# Nanobody mutations against a ComN-like regulator

The target is a ComN-like post-transcriptional regulator from Alicyclobacillus, or possibly one domain of it.

Target sequence: MDPFQLPSIAEHKAAILDLCRAKIEEFKLLGYDQVDFDEFWSYIESKVRFGIQLHELVELILSVRITDYMNYLTVNAYRQLDGGFGEPSRS

Starting nanobody, numbered sequentially rather than by an antibody scheme: EVQLVESGGGLVQPGGSLRLSCVGSGRNFGLYIMGWYRQAPGQEPEFLARIFNPDDIAYADSVKGRFTISRDLAKSTVYLQMDYLKPEDTAVYYCNAESILTEREAWGQGTQVTVSS

Co-folded model of the target and the binder:
């Protein structure tokens, strides 16, 4: 544990990560196996209000529907029509 | 474009106070830990304070009790209230934003704070 780690985030980070992974696995079982974690997290960020509480973030992640996520990917792809500024892939 | 812009720096006498502001734009920072760092000439950068929400705050021992970080939950703005300033507090102060889960990070350009009589 880093000495400057925030206690509340440290307590919830693993659970939030596990929820994201579980949602991504759900999408894979539904036949959508190209879900990248960083893209999924960007979707979650796009739905967050300022001042979101961690329990609200959990509820948001649990409520994600595949159709809404796929629509986001389509719209986001059109916005990123600039070659050469892509972010590095994350495994 | 993601930007963090600091303001509120300046010249202040020892024992005085300053309030720094950092305004974020170009991205929703709701899932970012916001923080303040400083760097004096010839020194390594120094962590000062971090905040996610009012219950999630950390301070470096060197400034605990004198500096207070806060965040406007209705805006992408973070503040650093600096009280009882000393000449040793002279530095460029930087705002930082770090994603709670990813490795994404953003830095401001910095604001100069000079504590001198």
């Amino acid at each position: 544990m880093d000495p400057f780690q925030l206690p509340s985030i440290a307590e919830h980070k693993a659970a939030i990560l596990d929820l994201c992974r579980a949602k991504i696995e759900e999408f894979k079982l539904l036949g959508y196996d190209q879900v990248d974690f960083d893209e999924f997290w960007s979707y979650i960020e796009s739905k967050v209000r300022f001042g979101i509480q961690l329990h609200e973030l959990v509820e948001l992640i649990l409520s994600v529907r595949i159709t809404d996520y796929m629509n986001y990917l389509t719209v986001n792809a059109y916005r990123q029509l600039d070659g050469g500024f892509g972010e590095p892939s994350r495994s | 474009e993601v930007q963090l812009v600091e303001s509120g720096g300046g010249l202040v006498q020892p024992g005085g106070s300053l309030r720094l502001s950092c305004v974020g734009s170009g991205r929703n920072f709701g899932l970012y830990i916001m923080g303040w760092y400083r760097q004096a000439p010839g020194q390594e950068p120094e962590f000062l304070a971090r905040i996610f929400n009012p219950d999630d705050i950390a301070y470096a021992d060197s400034v605990k009790g004198r500096f207070t970080i806060s965040r406007d939950l209705a805006k992408s703005t973070v503040y650093l209230q600096m009280d009882y300033l000393k000449p040793e507090d002279t530095a460029v102060y930087y705002c930082n934003a770090e994603s709670i889960l990813t490795e994404r990070e953003a830095w401001g350009q910095g604001t100069q704070v000079t504590v001198s009589s």

All structures here, and all verdicts on whether binding rises, falls or holds, are computed rather than measured.

## CDR2 and CDR3

Problem 1. Does F52I, in the binder's CDR2, help or hurt binding?

Solution. It is predicted to hurt. F52 packs against target I9 and L54, whereas the variant has no reliable pose. Isoleucine is also hydrophobic, but probably lacks the ring's reach and flat surface. The starting design remains the incumbent, the best so far.

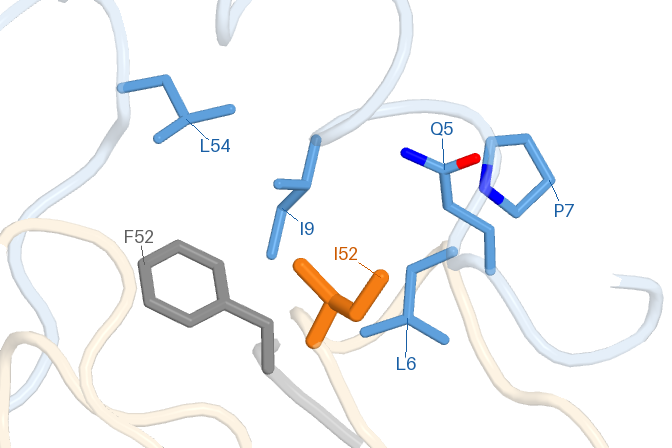
F52I overlaid on the earlier pose near target L6, I9 and L54, with the old side chain gray, the new one orange and target residues blue. Only one of the repeated predictions is pictured each time, with dashes for its possible hydrogen bonds; the description keeps to bonds found in a majority of the models.

Problem 2. Summarise the effect on binding of S99T with L101Y, both in CDR3.

Solution. Predicted binding is greatly reduced. Binder S99 only grazes target W41 and E45, but L101 nestles among target K13, I16, F37 and W41. The variant cannot be placed with confidence. Tyrosine may be too large and polar for this mostly hydrophobic pocket, though the trial cannot separate the two mutations.

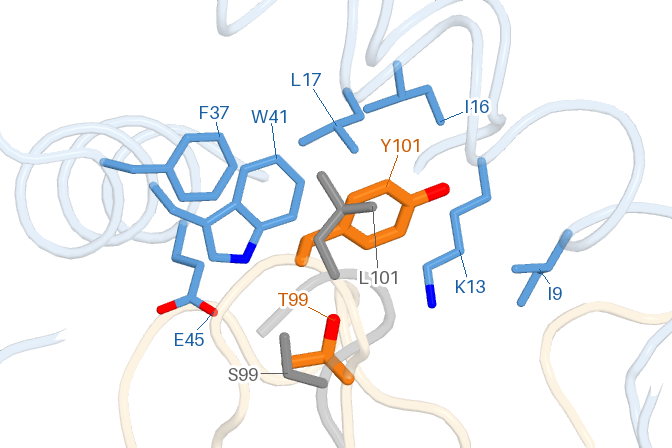
L101Y and S99T overlaid on the earlier pose near target K13, I16, F37, W41 and E45.

## CDR1 and CDR2

Problem 3. Would N28P, in CDR1, strengthen the binder's grip?

Solution. Yes, the modelled grip strengthens. N28 hydrogen-bonds to the backbone of target V48 and packs on F50; proline instead rests on helical E45 and S46. Binder L31 gains contact with target I44, and binder N53 bonds to the target I52 backbone, while binder R104 loses its bond to target S42. Proline may stiffen CDR1 in a useful shape. N28P joins the incumbent.

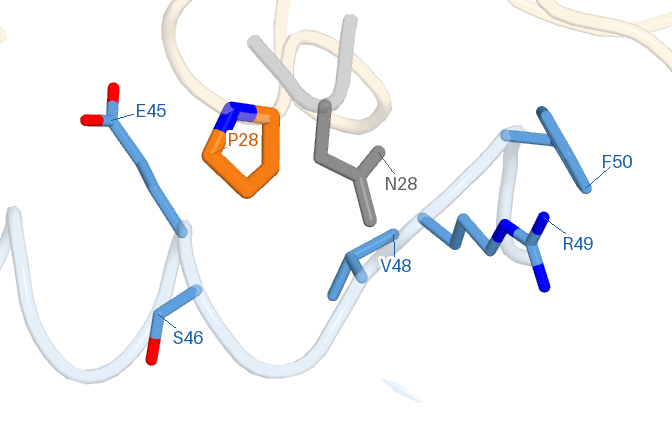
N28P beside target E45, S46, V48 and F50.

Problem 4. Would I33F in CDR1, together with A58V in CDR2, be a gain or a loss?

Solution. A predicted gain. I33 leans on target L6, whereas F33 covers helical I9 and A10, a nonpolar surface suited to a ring. A58 skims target F4 and L6, and V58 makes no lasting contact. Binder D56 gains a bond to the target I9 backbone, and binder F47 leaves target F4. The ring is the likelier contributor, but neither mutation is tested alone. Both are carried forward.

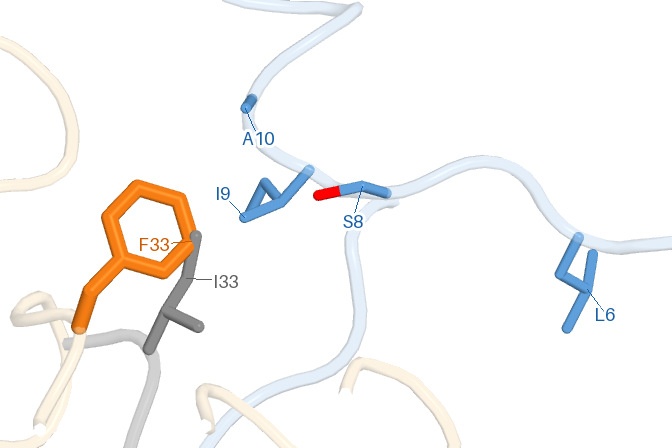
I33F beside target L6, I9 and A10.

Problem 5. True or false: with G30M in CDR1, the binder binds less well than the incumbent.

Solution. True, it is predicted to bind far less well. G30 just brushes target V48, and methionine packs on V48 and F50. However, binder L31 loses target I44, and binder N53 loses its bond to target I52. Glycine's small size or backbone freedom may be what lets those residues settle.

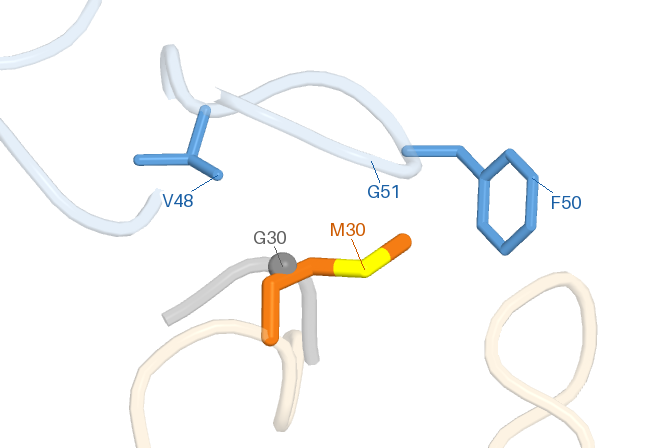
G30M beside target V48, F50 and G51.

Problem 6. What would you anticipate from P28E in CDR1 with R50K in CDR2?

Solution. A steep predicted decline. P28 lies lightly against target E45, S46 and V48; glutamate packs on V48 and bonds to the G51 backbone. R50 grazes target S8, while lysine holds no steady contact. The binder shifts, breaking the salt bridge from its R27 to target E45 and parting its L31 from target I44 and L57. Losing proline's rigidity could be responsible, but R50K may contribute.

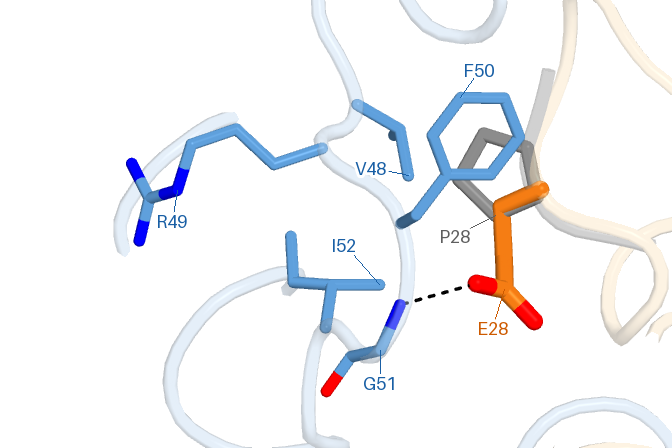
P28E near target V48, F50 and G51, with the old binder overlaid on the new pose.

## Polar side chains across the loops

Problem 7. Does R104S, in CDR3, help or hurt binding?

Solution. Neither, by prediction. In the incumbent, R104 only just reaches target S42, and serine makes no persistent contact, so there seems little to lose. The incumbent keeps R104.

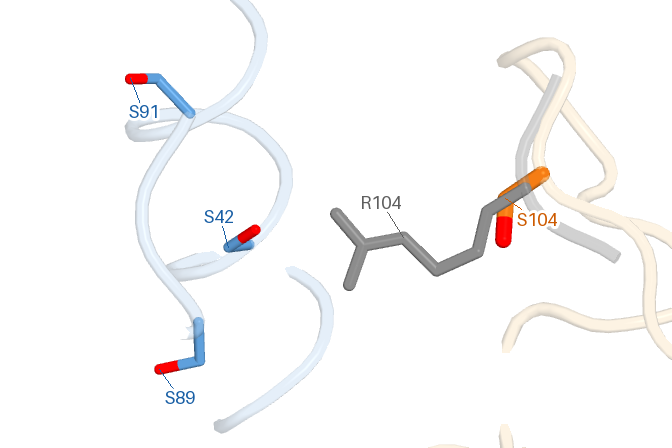
R104S near target S42, S89 and S91.

Problem 8. Summarise the consequence of N53Y, in CDR2, for binding.

Solution. Predicted binding is reduced. N53 hydrogen-bonds to the backbone of target I52, while tyrosine only packs on target G51. A new bond from binder Y32 to target E45 evidently does not compensate. A short amide appears to suit this loop's backbone better than a bulky ring.

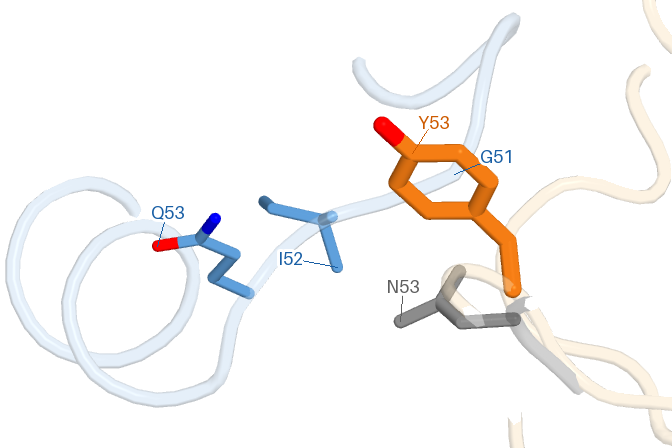
N53Y beside target G51, I52 and Q53.

Problem 9. Would R27G in CDR1 with R104P in CDR3 tighten the grip?

Solution. No, the predicted grip is much weaker. R27 forms a salt bridge with target E45, R104 hardly meets target S42, and the variant has no trustworthy pose. Since serine is tolerated at 104, the lost bridge is a natural suspect, but proline could also distort CDR3.

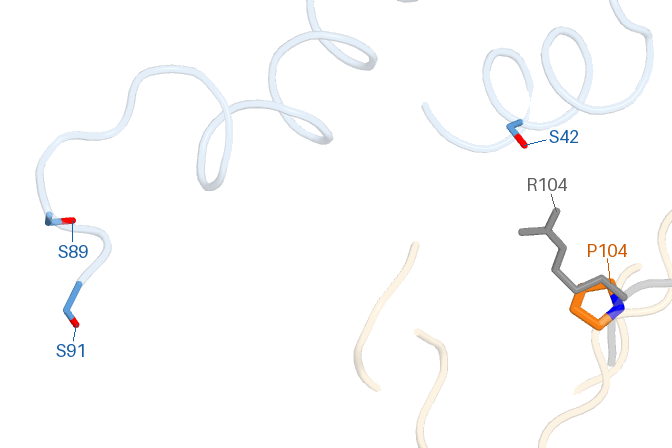
R104P near target S42, S89 and S91.

Problem 10. Is R27S in CDR1 with D56N in CDR2 a gain or a loss?

Solution. A large predicted loss. Serine cannot reproduce R27's salt bridge to target E45. D56 packs on target S8 and hydrogen-bonds to both S8 and the I9 backbone, and asparagine may be a poorer acceptor there. No dependable pose emerges. Both trials that remove R27 fare badly, although neither isolates it.

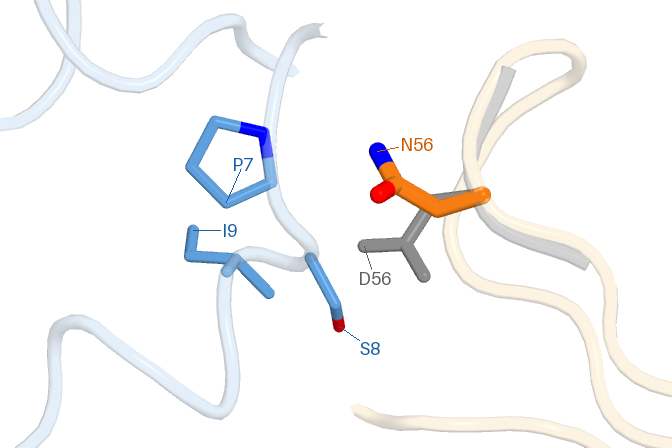
D56N overlaid on the earlier pose near target P7, S8 and I9.

## The hydrophobic contacts and their surroundings

Problem 11. True or false: with F29L in CDR1, the binder no longer matches the incumbent's binding.

Solution. False; it is predicted to bind better. Neither phenylalanine nor leucine touches the target consistently, so the contacts do not explain this. An effect on CDR1's internal packing is possible. F29L enters the incumbent.

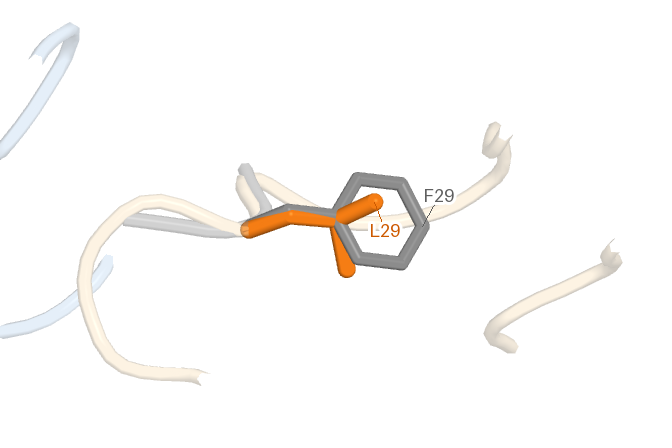
F29L, with no target residue close enough to be drawn.

Problem 12. What would you expect from D55R in CDR2 with L101F in CDR3?

Solution. A sharp decline in predicted binding. D55 skims target L6 and Q53, while arginine finds no regular partner. L101 contacts target K13, I16, L17, F37 and W41; phenylalanine keeps all but F37. Binder I100 gains a backbone bond to target K13, but binder L31 loses target I44 and E45, and binder F33 loses target I9. The ring may wedge the surfaces apart, though this trial cannot exclude D55R.

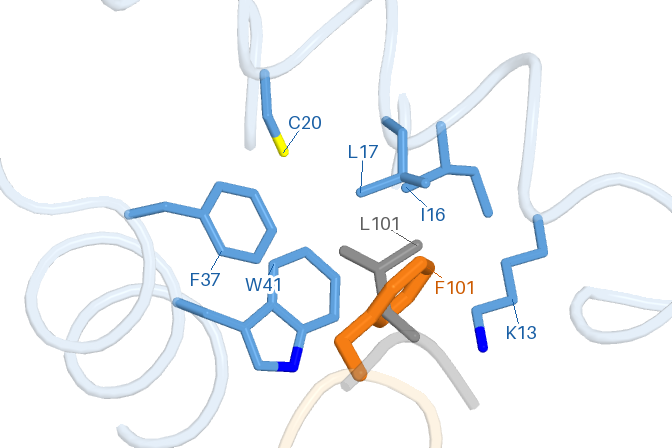
L101F among target K13, I16, L17, F37 and W41.

Problem 13. Does I57Q, in CDR2, help or hurt?

Solution. Neither; computed binding stays about level. I57 grazes target Q5, and glutamine has no stable contact. Binder F33 and F47 gain packing on the target's N-terminal stretch, while binder R50, I100 and L101 lose target S8, I9 and K13, respectively. These changes may roughly cancel. The incumbent keeps I57.

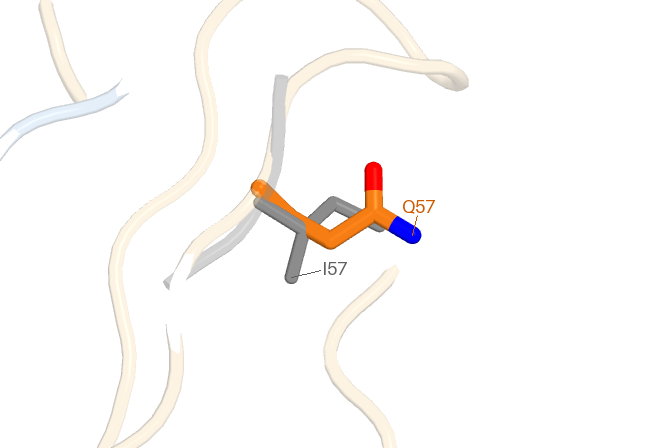
I57Q, with no target residue near enough to be shown.

Problem 14. Summarise what F33V, in CDR1, does to binding.

Solution. Predicted binding is much reduced. F33 covers target I9 and A10, whereas valine meets P7 in a shifted pose. Despite a new salt bridge from binder R27 to target D38, binder L31 loses target I44, and binder R27 and R50 lose bonds to target S42 and S8. Valine is probably too small to replace the ring, consistent with the earlier gain when I33F arrives with A58V.

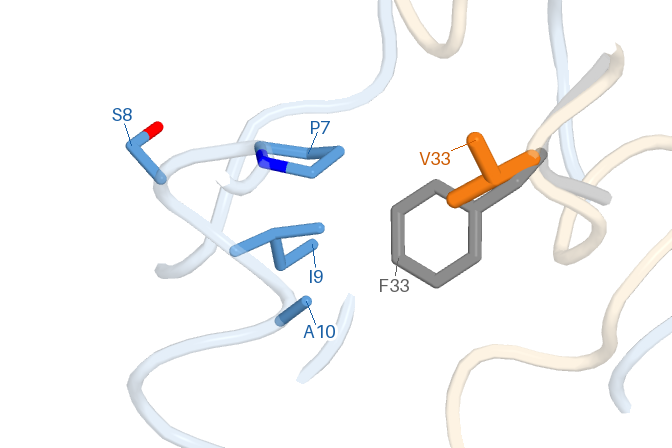
F33V beside target P7, I9 and A10.

Problem 15. Would L101F alone, in CDR3, strengthen the grip?

Solution. No, the modelled grip weakens greatly. Relative to leucine, phenylalanine trades target L17 and F37 for I9 and L57, and the binder moves. Again binder L31 loses target I44 and E45, and binder F33 loses target I9. The ring thus does harm without D55R. All three aromatic variants at 101 fare badly, suggesting a pocket shaped for leucine.

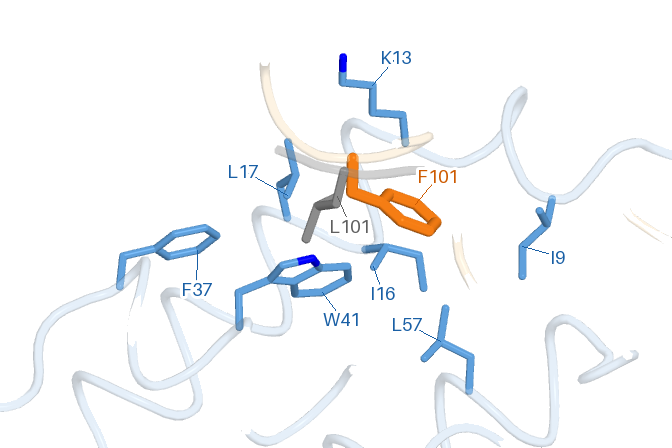
L101F among target I9, K13, I16, W41 and L57.

## Contacts along the target's loops

Problem 16. Would P28H in CDR1 with D56V in CDR2 be a gain or a loss?

Solution. A heavy predicted loss. P28 packs on target E45; histidine instead contacts S46 and R49 and bonds to the S46 backbone. Valine packs on target L6 and P7 but cannot make D56's side-chain bonds to S8 and I9. Binder R50 also loses target S8, and binder F52 loses target I52. The missing polar anchor and a looser CDR1 are both plausible causes.

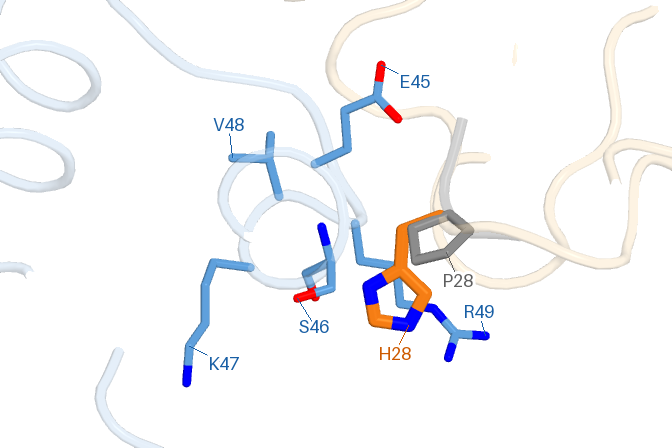
P28H beside target E45, S46 and R49.

Problem 17. True or false: with N53D in CDR2, the binder falls short of the incumbent.

Solution. True, its predicted binding is far weaker. N53 bonds to the target I52 backbone, but aspartate keeps no contact. Binder P28 also loses target E45, and binder R50 loses target S8. Asparagine probably donates a hydrogen bond to a backbone carbonyl, which the similarly sized but charged aspartate cannot do.

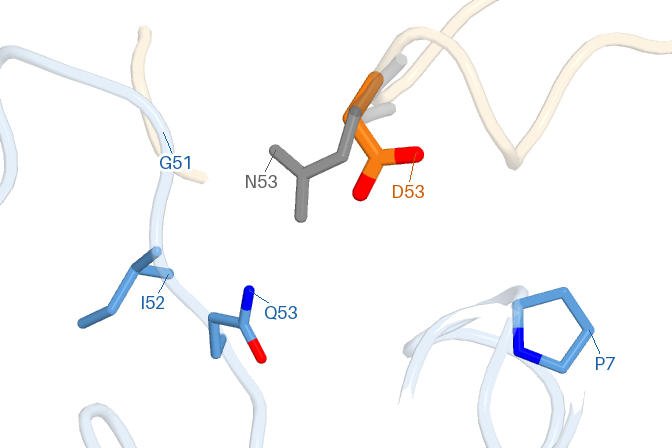
N53D near target G51, I52 and Q53.

## What the target wants from a binder

The best design carries N28P, F29L, I33F and A58V. It is predicted to bind far better than the starting nanobody, with a confidently modelled interface.

Final sequence: EVQLVESGGGLVQPGGSLRLSCVGSGRPLGLYFMGWYRQAPGQEPEFLARIFNPDDIVYADSVKGRFTISRDLAKSTVYLQMDYLKPEDTAVYYCNAESILTEREAWGQGTQVTVSS

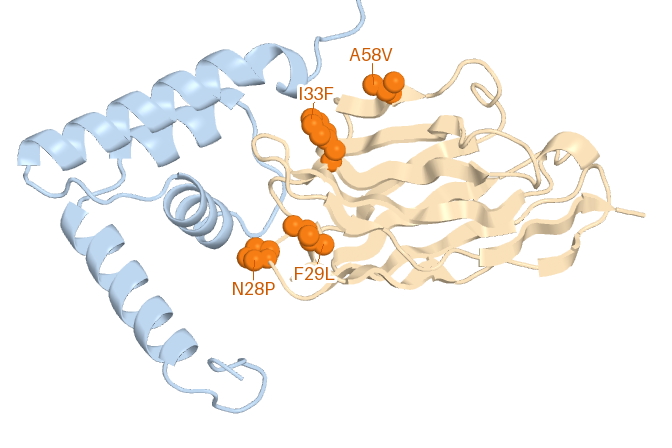
The final complex, with the target pale blue, the binder pale orange and side chains that differ from the start as orange spheres.

The predictions favor closely fitted hydrophobic side chains on the target's helices. Binder L101 fills the pocket of target K13, I16, L17, F37 and W41, while the rings of binder F33 and F52 flank target I9. Binder L31, I100 and T102 surround target W41, though none is mutated here. In CDR1, the predictions favor proline at 28, leucine at 29 and glycine at 30.

Among polar contacts, they favor binder N53 as a likely donor to the target I52 backbone. They also support keeping binder R27 against target S42 and E45, and binder R50 and D56 at target S8, although these three are only changed alongside other mutations. Binder positions 57 and 104 tolerate glutamine and serine, respectively.

The predictions argue against aromatic rings at binder position 101, smaller branched residues at 33 or 52, bulk at 30, and tyrosine or aspartate at 53. A new contact is no assurance of a predicted gain, especially when it comes at the cost of binder L31's packing on target I44.